Researcher: How does this 76-residue minibinder sit on its target, a BFN domain-containing protein from Synergistales?

Target sequence: MPDSPVLGYITVNADGDGFRGAALVVDHRGIPLDFRYTDAVSPTRLERVLYGDALEIYVREEVILGSLLDAVEESPNIWICGDRHLLEPVSNRAKCLAVTLEGANRNSLEEPGALSPMPEEGYYLLQVSLMGPPCRLSVLSESDSSKAASILVDAGATMDVLEPFNRIDRAIESLE

Starting design: MEKFILDKEEAKKVAKAFKEAGFSGYSNNSDSFDEEEIDYDEDNFALYLSKDVDGFTIMAAIKKKGDNWVLYLQVR

Backbone model:
């Protein structure tokens, strides 16, 4: 078996008239290995003119995600993104499996690793741990779902795989 | 992880024992822990329990599965 998984968490949220990003990398027990964040990034007047309707994509993908992924000194096995629109740019820039994961208000599945397609394409119901409800997993391609499930179930034996999102929120709040 | 098959009355007794032992918990219907919810015999009911003891977390889940109840136990 490979070594214990390393999990990356990355978010980009609106902050005023701009955006703020954060990345947290943890080991399989949830112990932090690296944490990076940006200040709120507002586009310049020139950027607004040059990018037009593509402005949010530029700020999110080139300015925020680019700086976060370049700064992180760890290589996670999976990037767990705060939103589905981050999947393609994170996957492309980090050359790493990128997914979203959130709690689901759905019936428990039978075993850890149980994976069931949801009606919306690219979404799956995944039982990460029998000690909690299932999660809603989204991926870029069908083949990514089973790869992601394996990594998440391994980490789920030793940590709450959703907790780091709350930790990011609290860490950002403490900086203010 | 350990798995135990229970009937409804056994599930209630086990849930009550966890409550008396100081476990925190929630169900798919409530943010709090009430073993009497087991009497509703609701399909797909799940109760999730945990307690930190001496640097370890003891975790349990009590779930309705068909006509039976199942207890899962894990130390994290």
């Amino acid at each position: 078996m490979p070594d214990s998984p390393v999990l990356g968490y990355i978010t980009v949220n609106a902050d005023g008239d701009g955006f703020r990003g954060a990345a947290l990398v943890v080991d399989h027990r949830g112990i932090p290995l690296d944490f990076r964040y940006t200040d709120a990034v507002s586009p310049t007047r020139l950027e607004r003119v040059l990018y037009g309707d593509a402005l949010e994509i530029y700020v999110r993908e080139e300015v925020i995600l680019g700086s976060l992924l370049d700064a992180v000194e760890e290589s996670p096995n999976i990037w767990i993104c705060g939103d589905r629109h981050l999947l393609e740019p994170v996957s492309n820039r980090a050359k790493c499996l990128a997914v979203t994961l959130e709690g689901a208000n759905r019936n428990s599945l039978e075993e850890p690793g149980a994976l069931s397609p949801m009606p919306e394409e690219g979404y799956y119901l995944l039982q990460v741990s029998l000690m909690g409800p299932p999660c809603r997993l989204s991926v870029l391609s069908e083949s990514d779902s089973s790869k992601a499930a394996s990594i998440l179930v391994d980490a789920g034996a030793t940590m709450d795989v959703l907790e780091p999102f709350n930790r990011i929120d609290r860490a950002i709040e403490s900086l203010e | 992880m350990e798995k135990f098959i229970l009937d409804k009355e056994e599930a209630k007794k086990v849930a009550k024992a966890f409550k008396e032992a100081g476990f925190s918990g929630y169900s798919n219907n409530s943010d709090s822990f009430d073993e009497e919810e087991i009497d509703y015999d609701e399909d797909n009911f799940a109760l999730y329990l945990s307690k930190d003891v001496d640097g370890f977390t003891i975790m349990a889940a009590i779930k309705k599965k068909g006509d039976n109840w199942v207890l899962y136990l894990q130390v994290r």

Modeller: All structures and binding outcomes here are computed, with none measured experimentally. The binder lays its sheet against a target loop running from L130 to P133. Binder residues M1, Y48, M59, A61, Y72 and Q74 surround the target's M131. On one side, the binder's Q74 and R76 hydrogen-bond to the target backbone at A157 and G156. On the other, binder residues N44, K63 and K65 meet the target's N107, S108 and E110, respectively.

Researcher: What does E20D+K63H do?

Modeller: It is expected to enhance affinity, and becomes the working design. On strand 4, H63 keeps the lysine's hydrogen bond to the target's L130 backbone and trades contact with S108 for packing against L130. The binder's Y26 gains contact with P133 and its K65 bonds to the E110 backbone, while its M1 leaves L130. Position 20, in helix 1, has no steady target contact either way, so the compact histidine ring is the likelier cause, though neither mutation is tested alone.

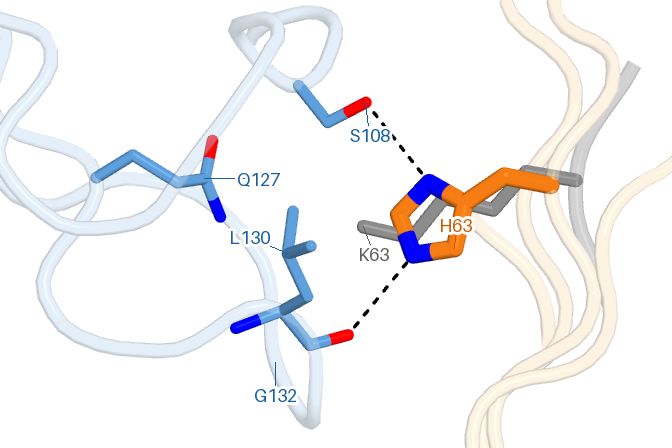
K63H beside target residues S108, L130 and G132, with the old side chain gray, the new one orange and the target blue. Here and below, any dashes link polar atoms that lie close in one sampled model; the text counts only contacts that most of the models share.

Researcher: And Y72V+R76Q, on strand 5?

Modeller: Computed binding goes down sharply, leaving no reliable placement. Y72 rests against the target's L130, while R76 bonds to the G156 backbone and lies along T158 and M159. Both replacements are shorter and may fall short of those partners.

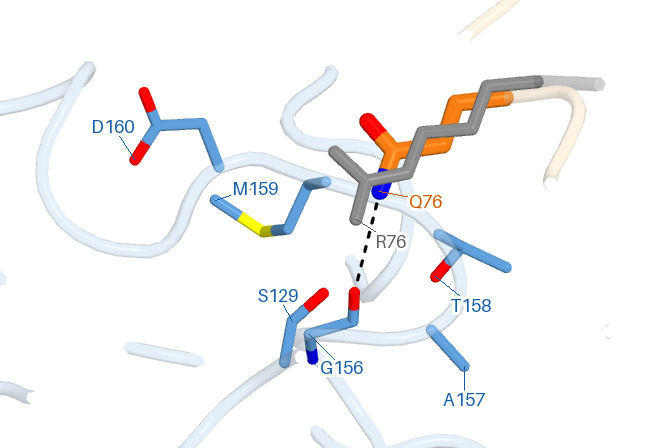
R76Q with target residues G156, T158 and M159.

Researcher: What about Y48F+Y72W?

Modeller: The modelled interaction gets much weaker, and the binder's position becomes uncertain. Y48, on strand 3, covers the target's M131, G132 and P133. Phenylalanine removes only its hydroxyl, whereas tryptophan at 72 could crowd L130. The pair cannot tell us which matters.

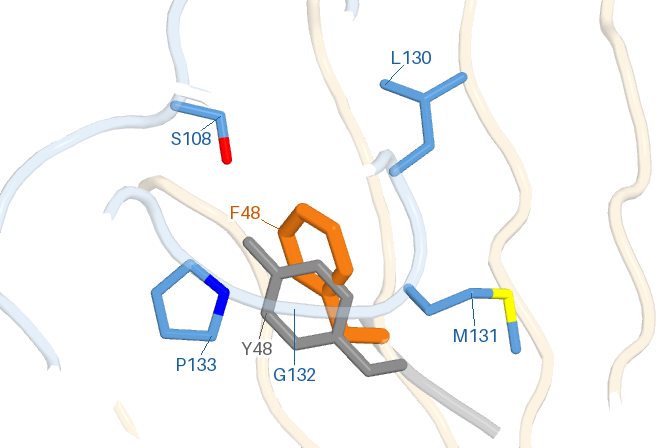
Y48F with target residues M131, G132 and P133.

Researcher: Y72E alone?

Modeller: It is computed to be strongly unfavorable, with no dependable complex. A carboxylate replaces the ring beside the target's hydrophobic L130, probably a poor exchange. Here the loss belongs to position 72 alone.

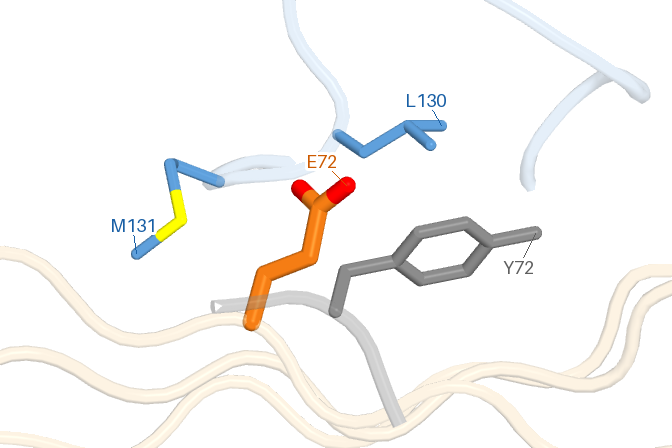
Y72E with target residues L130 and M131.

Researcher: How does N44S+A61V fare?

Modeller: This candidate is expected to reduce affinity greatly, and it finds no settled arrangement. The binder's loop residue N44 touches the target's N107, and A61, on strand 4, sits against M131. A branched valine may take up room that the methionine needs, but the serine could also contribute.

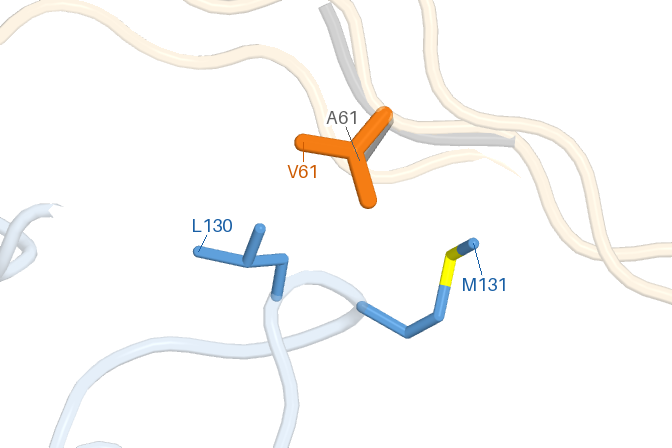
A61V laid onto the earlier design's pose, with target residues L130 and M131.

Researcher: What happens with Q74E+R76M?

Modeller: Computed binding falls steeply, and the docking becomes unreliable. The binder's Q74 and R76 bond to the target backbone at A157 and G156. Neither glutamate nor methionine can normally donate a side-chain hydrogen bond to a carbonyl, which may explain it.

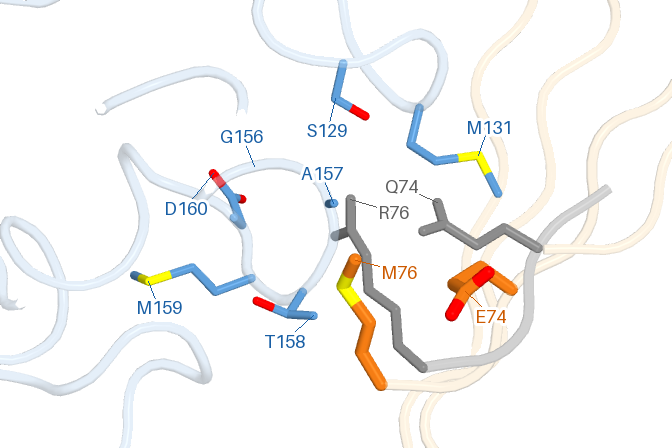
Q74E+R76M with target residues G156, A157, T158 and M159.

Researcher: And A61Q by itself?

Modeller: The modelled interaction is far weaker, without a trustworthy pose. Alanine offers the target's M131 just a methyl group, while glutamine is longer and polar. Together with the valine candidate, this suggests a tight space.

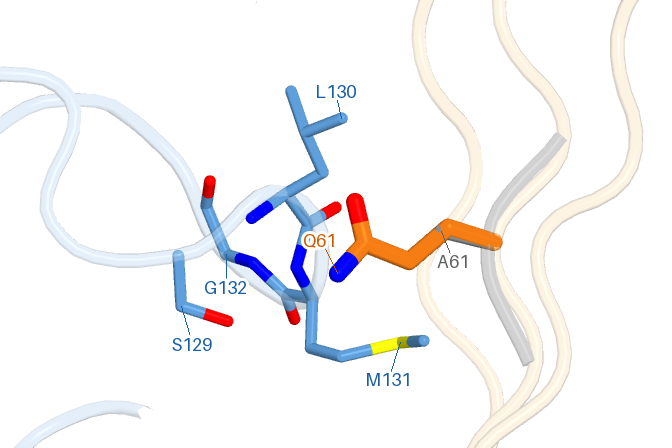
A61Q laid onto the earlier design's pose, with target residues L130 and M131.

Researcher: What does Y48W+Q74F give?

Modeller: That pair is computed to be very unfavorable, and no convincing complex forms. Tryptophan enlarges the ring over the target's M131 to P133, and phenylalanine cannot make the glutamine's bond to A157. Crowding or the missing bond could be responsible.

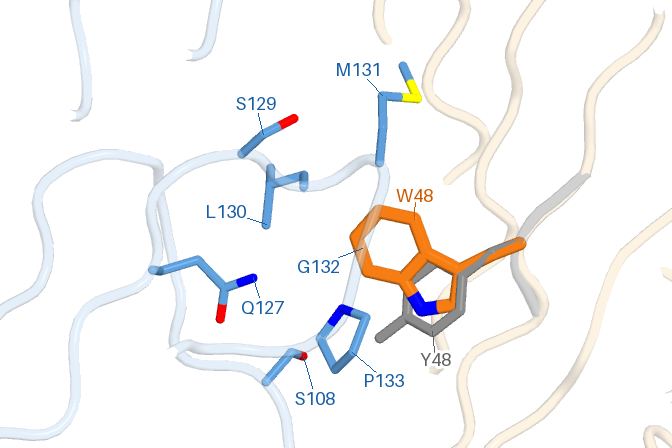
Y48W laid onto the earlier design's pose, with target residues M131, G132 and P133.

Researcher: How about N44G?

Modeller: Computed binding goes up, and this becomes the working design. Where the asparagine rested against the target's N107, glycine makes a backbone-to-backbone hydrogen bond with S108. The binder's E42 and the backbone of its D43 also gain bonds to N107. Glycine's flexibility and lack of a side chain probably let the two loops draw together.

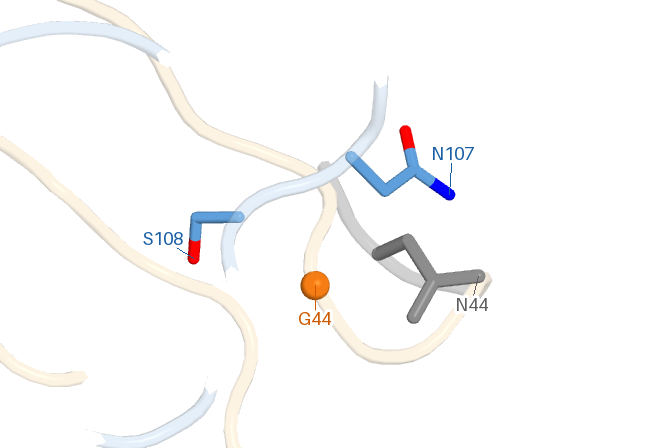
N44G with target residues N107 and S108.

Researcher: On that background, Q74N+R76M?

Modeller: It is expected to reduce affinity, though the binder still docks. N74 touches the target's M131 in place of bonding to A157, probably because it is too short. M76 keeps contact with M159 but loses T158 and the G156 bond. Across the interface, the bonds from binder residues E42 and G44 also disappear.

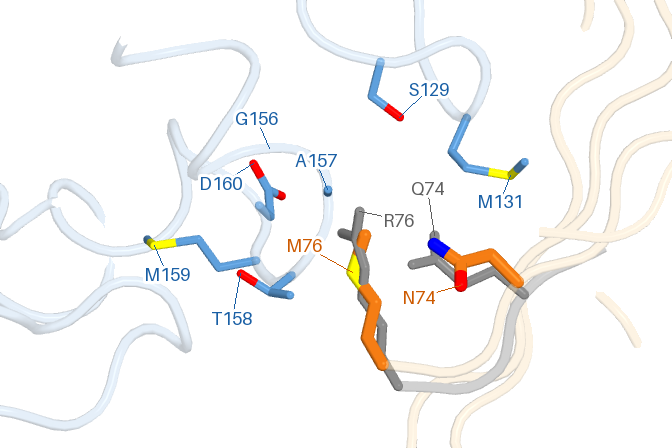
Q74N+R76M with target residues M131, G156, A157 and M159.

Researcher: And F45W+R76M?

Modeller: The modelled interaction weakens drastically, with no clear placement. The binder's F45 only grazes the target's N107, so its contacts explain little. Methionine again removes the group that bonds to G156, but the previous candidate docks with it, so the bulky tryptophan may add to the loss.

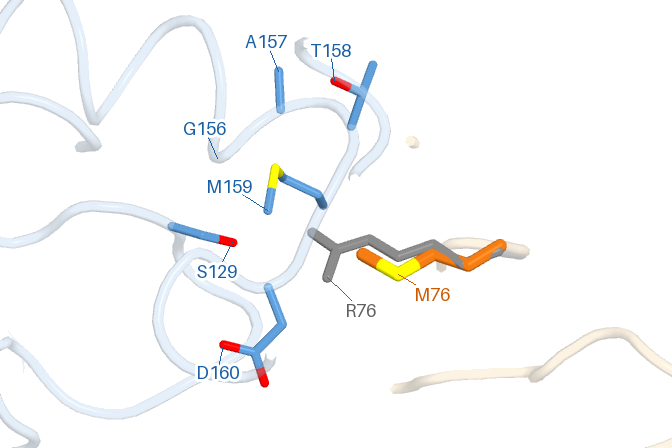
R76M laid onto the earlier design's pose, with target residues G156, T158 and M159.

Researcher: What comes of G44Q+H63V?

Modeller: Computed binding drops a long way, and the pose is in doubt. Glutamine puts a side chain back where the binder's backbone meets the target's S108. Valine cannot make the hydrogen bonds that H63 forms in the working design, to S108 and the L130 backbone. Either could be costly.

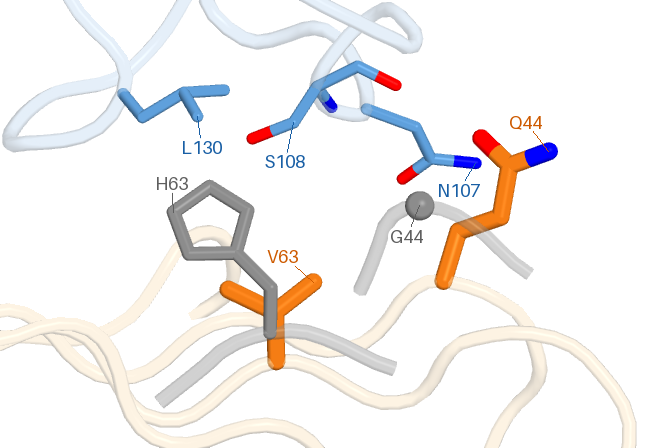
G44Q+H63V with target residues N107, S108 and L130.

Researcher: F45P+Y48M?

Modeller: This is computed to be highly unfavorable, yielding no credible docking. Proline may distort the binder loop next to G44, while methionine replaces the flat ring over the target's M131 to P133 with a flexible chain.

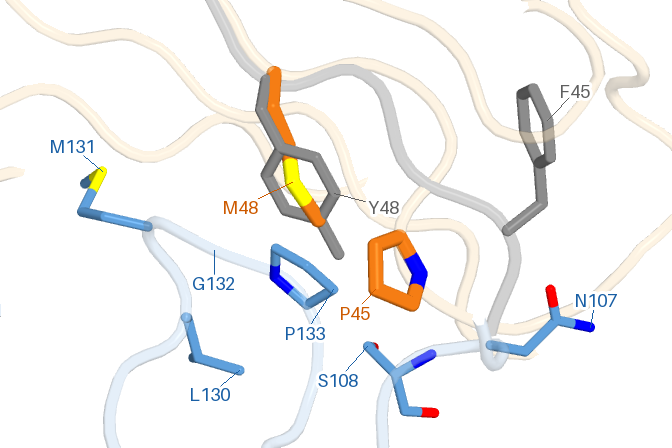
F45P+Y48M laid onto the earlier design's pose, with target residues N107, M131 and P133.

Researcher: What about F45K+Y48F?

Modeller: The modelled interaction gets stronger, making this the working design. F48 covers the same target residues as the tyrosine, so the hydroxyl looks dispensable, and Y72W becomes the likelier culprit in the earlier pairing. K45, like the phenylalanine before it, only brushes N107, and the binder's N28 gains a hydrogen bond to S108. The contacts don't reveal which mutation brings the gain.

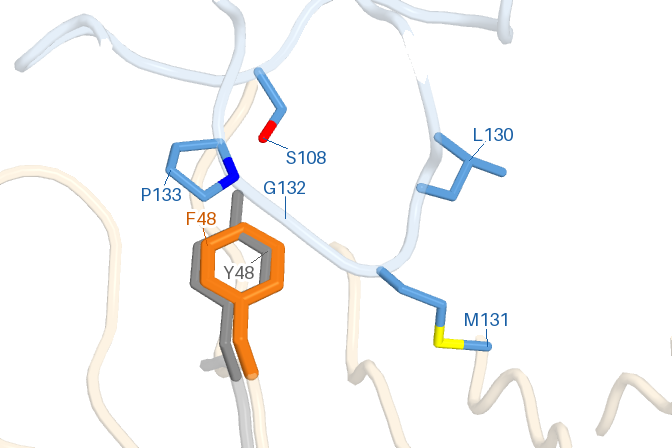
Y48F with target residues M131, G132 and P133.

Researcher: And F48M+Q74L?

Modeller: It is expected to reduce affinity severely, and the binder has no well-defined position. The pair removes both the ring over the target's M131 to P133 and the amide that bonds to A157. Hydrophobic character alone seems insufficient, though the effects aren't separated.

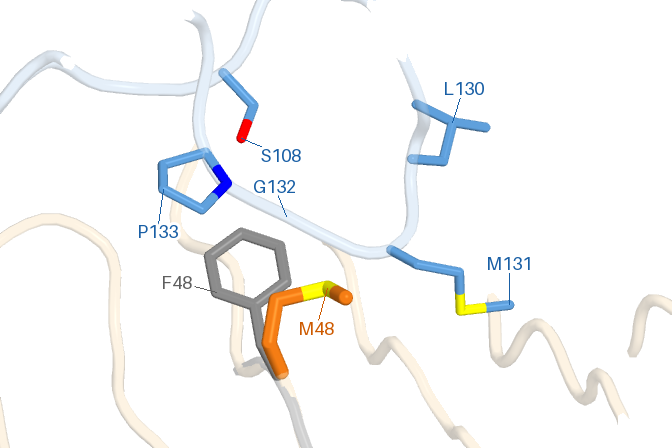
F48M laid onto the earlier design's pose, with target residues M131, G132 and P133.

Researcher: Which design comes out best overall?

Modeller: The one carrying E20D+N44G+F45K+Y48F+K63H. Its interface is confidently modelled, and its predicted binding is far stronger than the starting design's.

Final design: MEKFILDKEEAKKVAKAFKDAGFSGYSNNSDSFDEEEIDYDEDGKALFLSKDVDGFTIMAAIHKKGDNWVLYLQVR

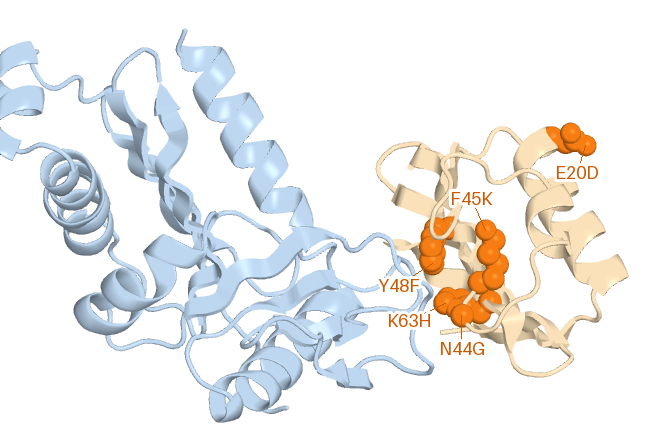
The whole final complex, with the target pale blue, the binder pale orange and side chains that differ from the start as orange spheres.

Researcher: So what does this target want from a binder?

Modeller: The predictions favor a close-fitting, largely hydrophobic surface for the target's L130 to P133. On the binder, that means phenylalanine or tyrosine at 48, a small alanine at 61 and tyrosine at 72, supported by M1, Y26 and M59.

Around that core, they favor hydrogen bonds to the target backbone, from binder residues H63 to L130, Q74 to A157 and R76 to G156. Glycine at 44 appears to bring the binder's loop against the target's N107 and S108, which binder residues N28 and N29 also contact, while K65 forms a salt bridge with the target's E110.

The clearest things to avoid are glutamine at 61 and glutamate at 72, each unfavorable by itself in the predictions. Methionine or tryptophan at 48 and replacements for Q74 or R76 also accompany weaker computed binding, though that evidence comes only from paired mutations.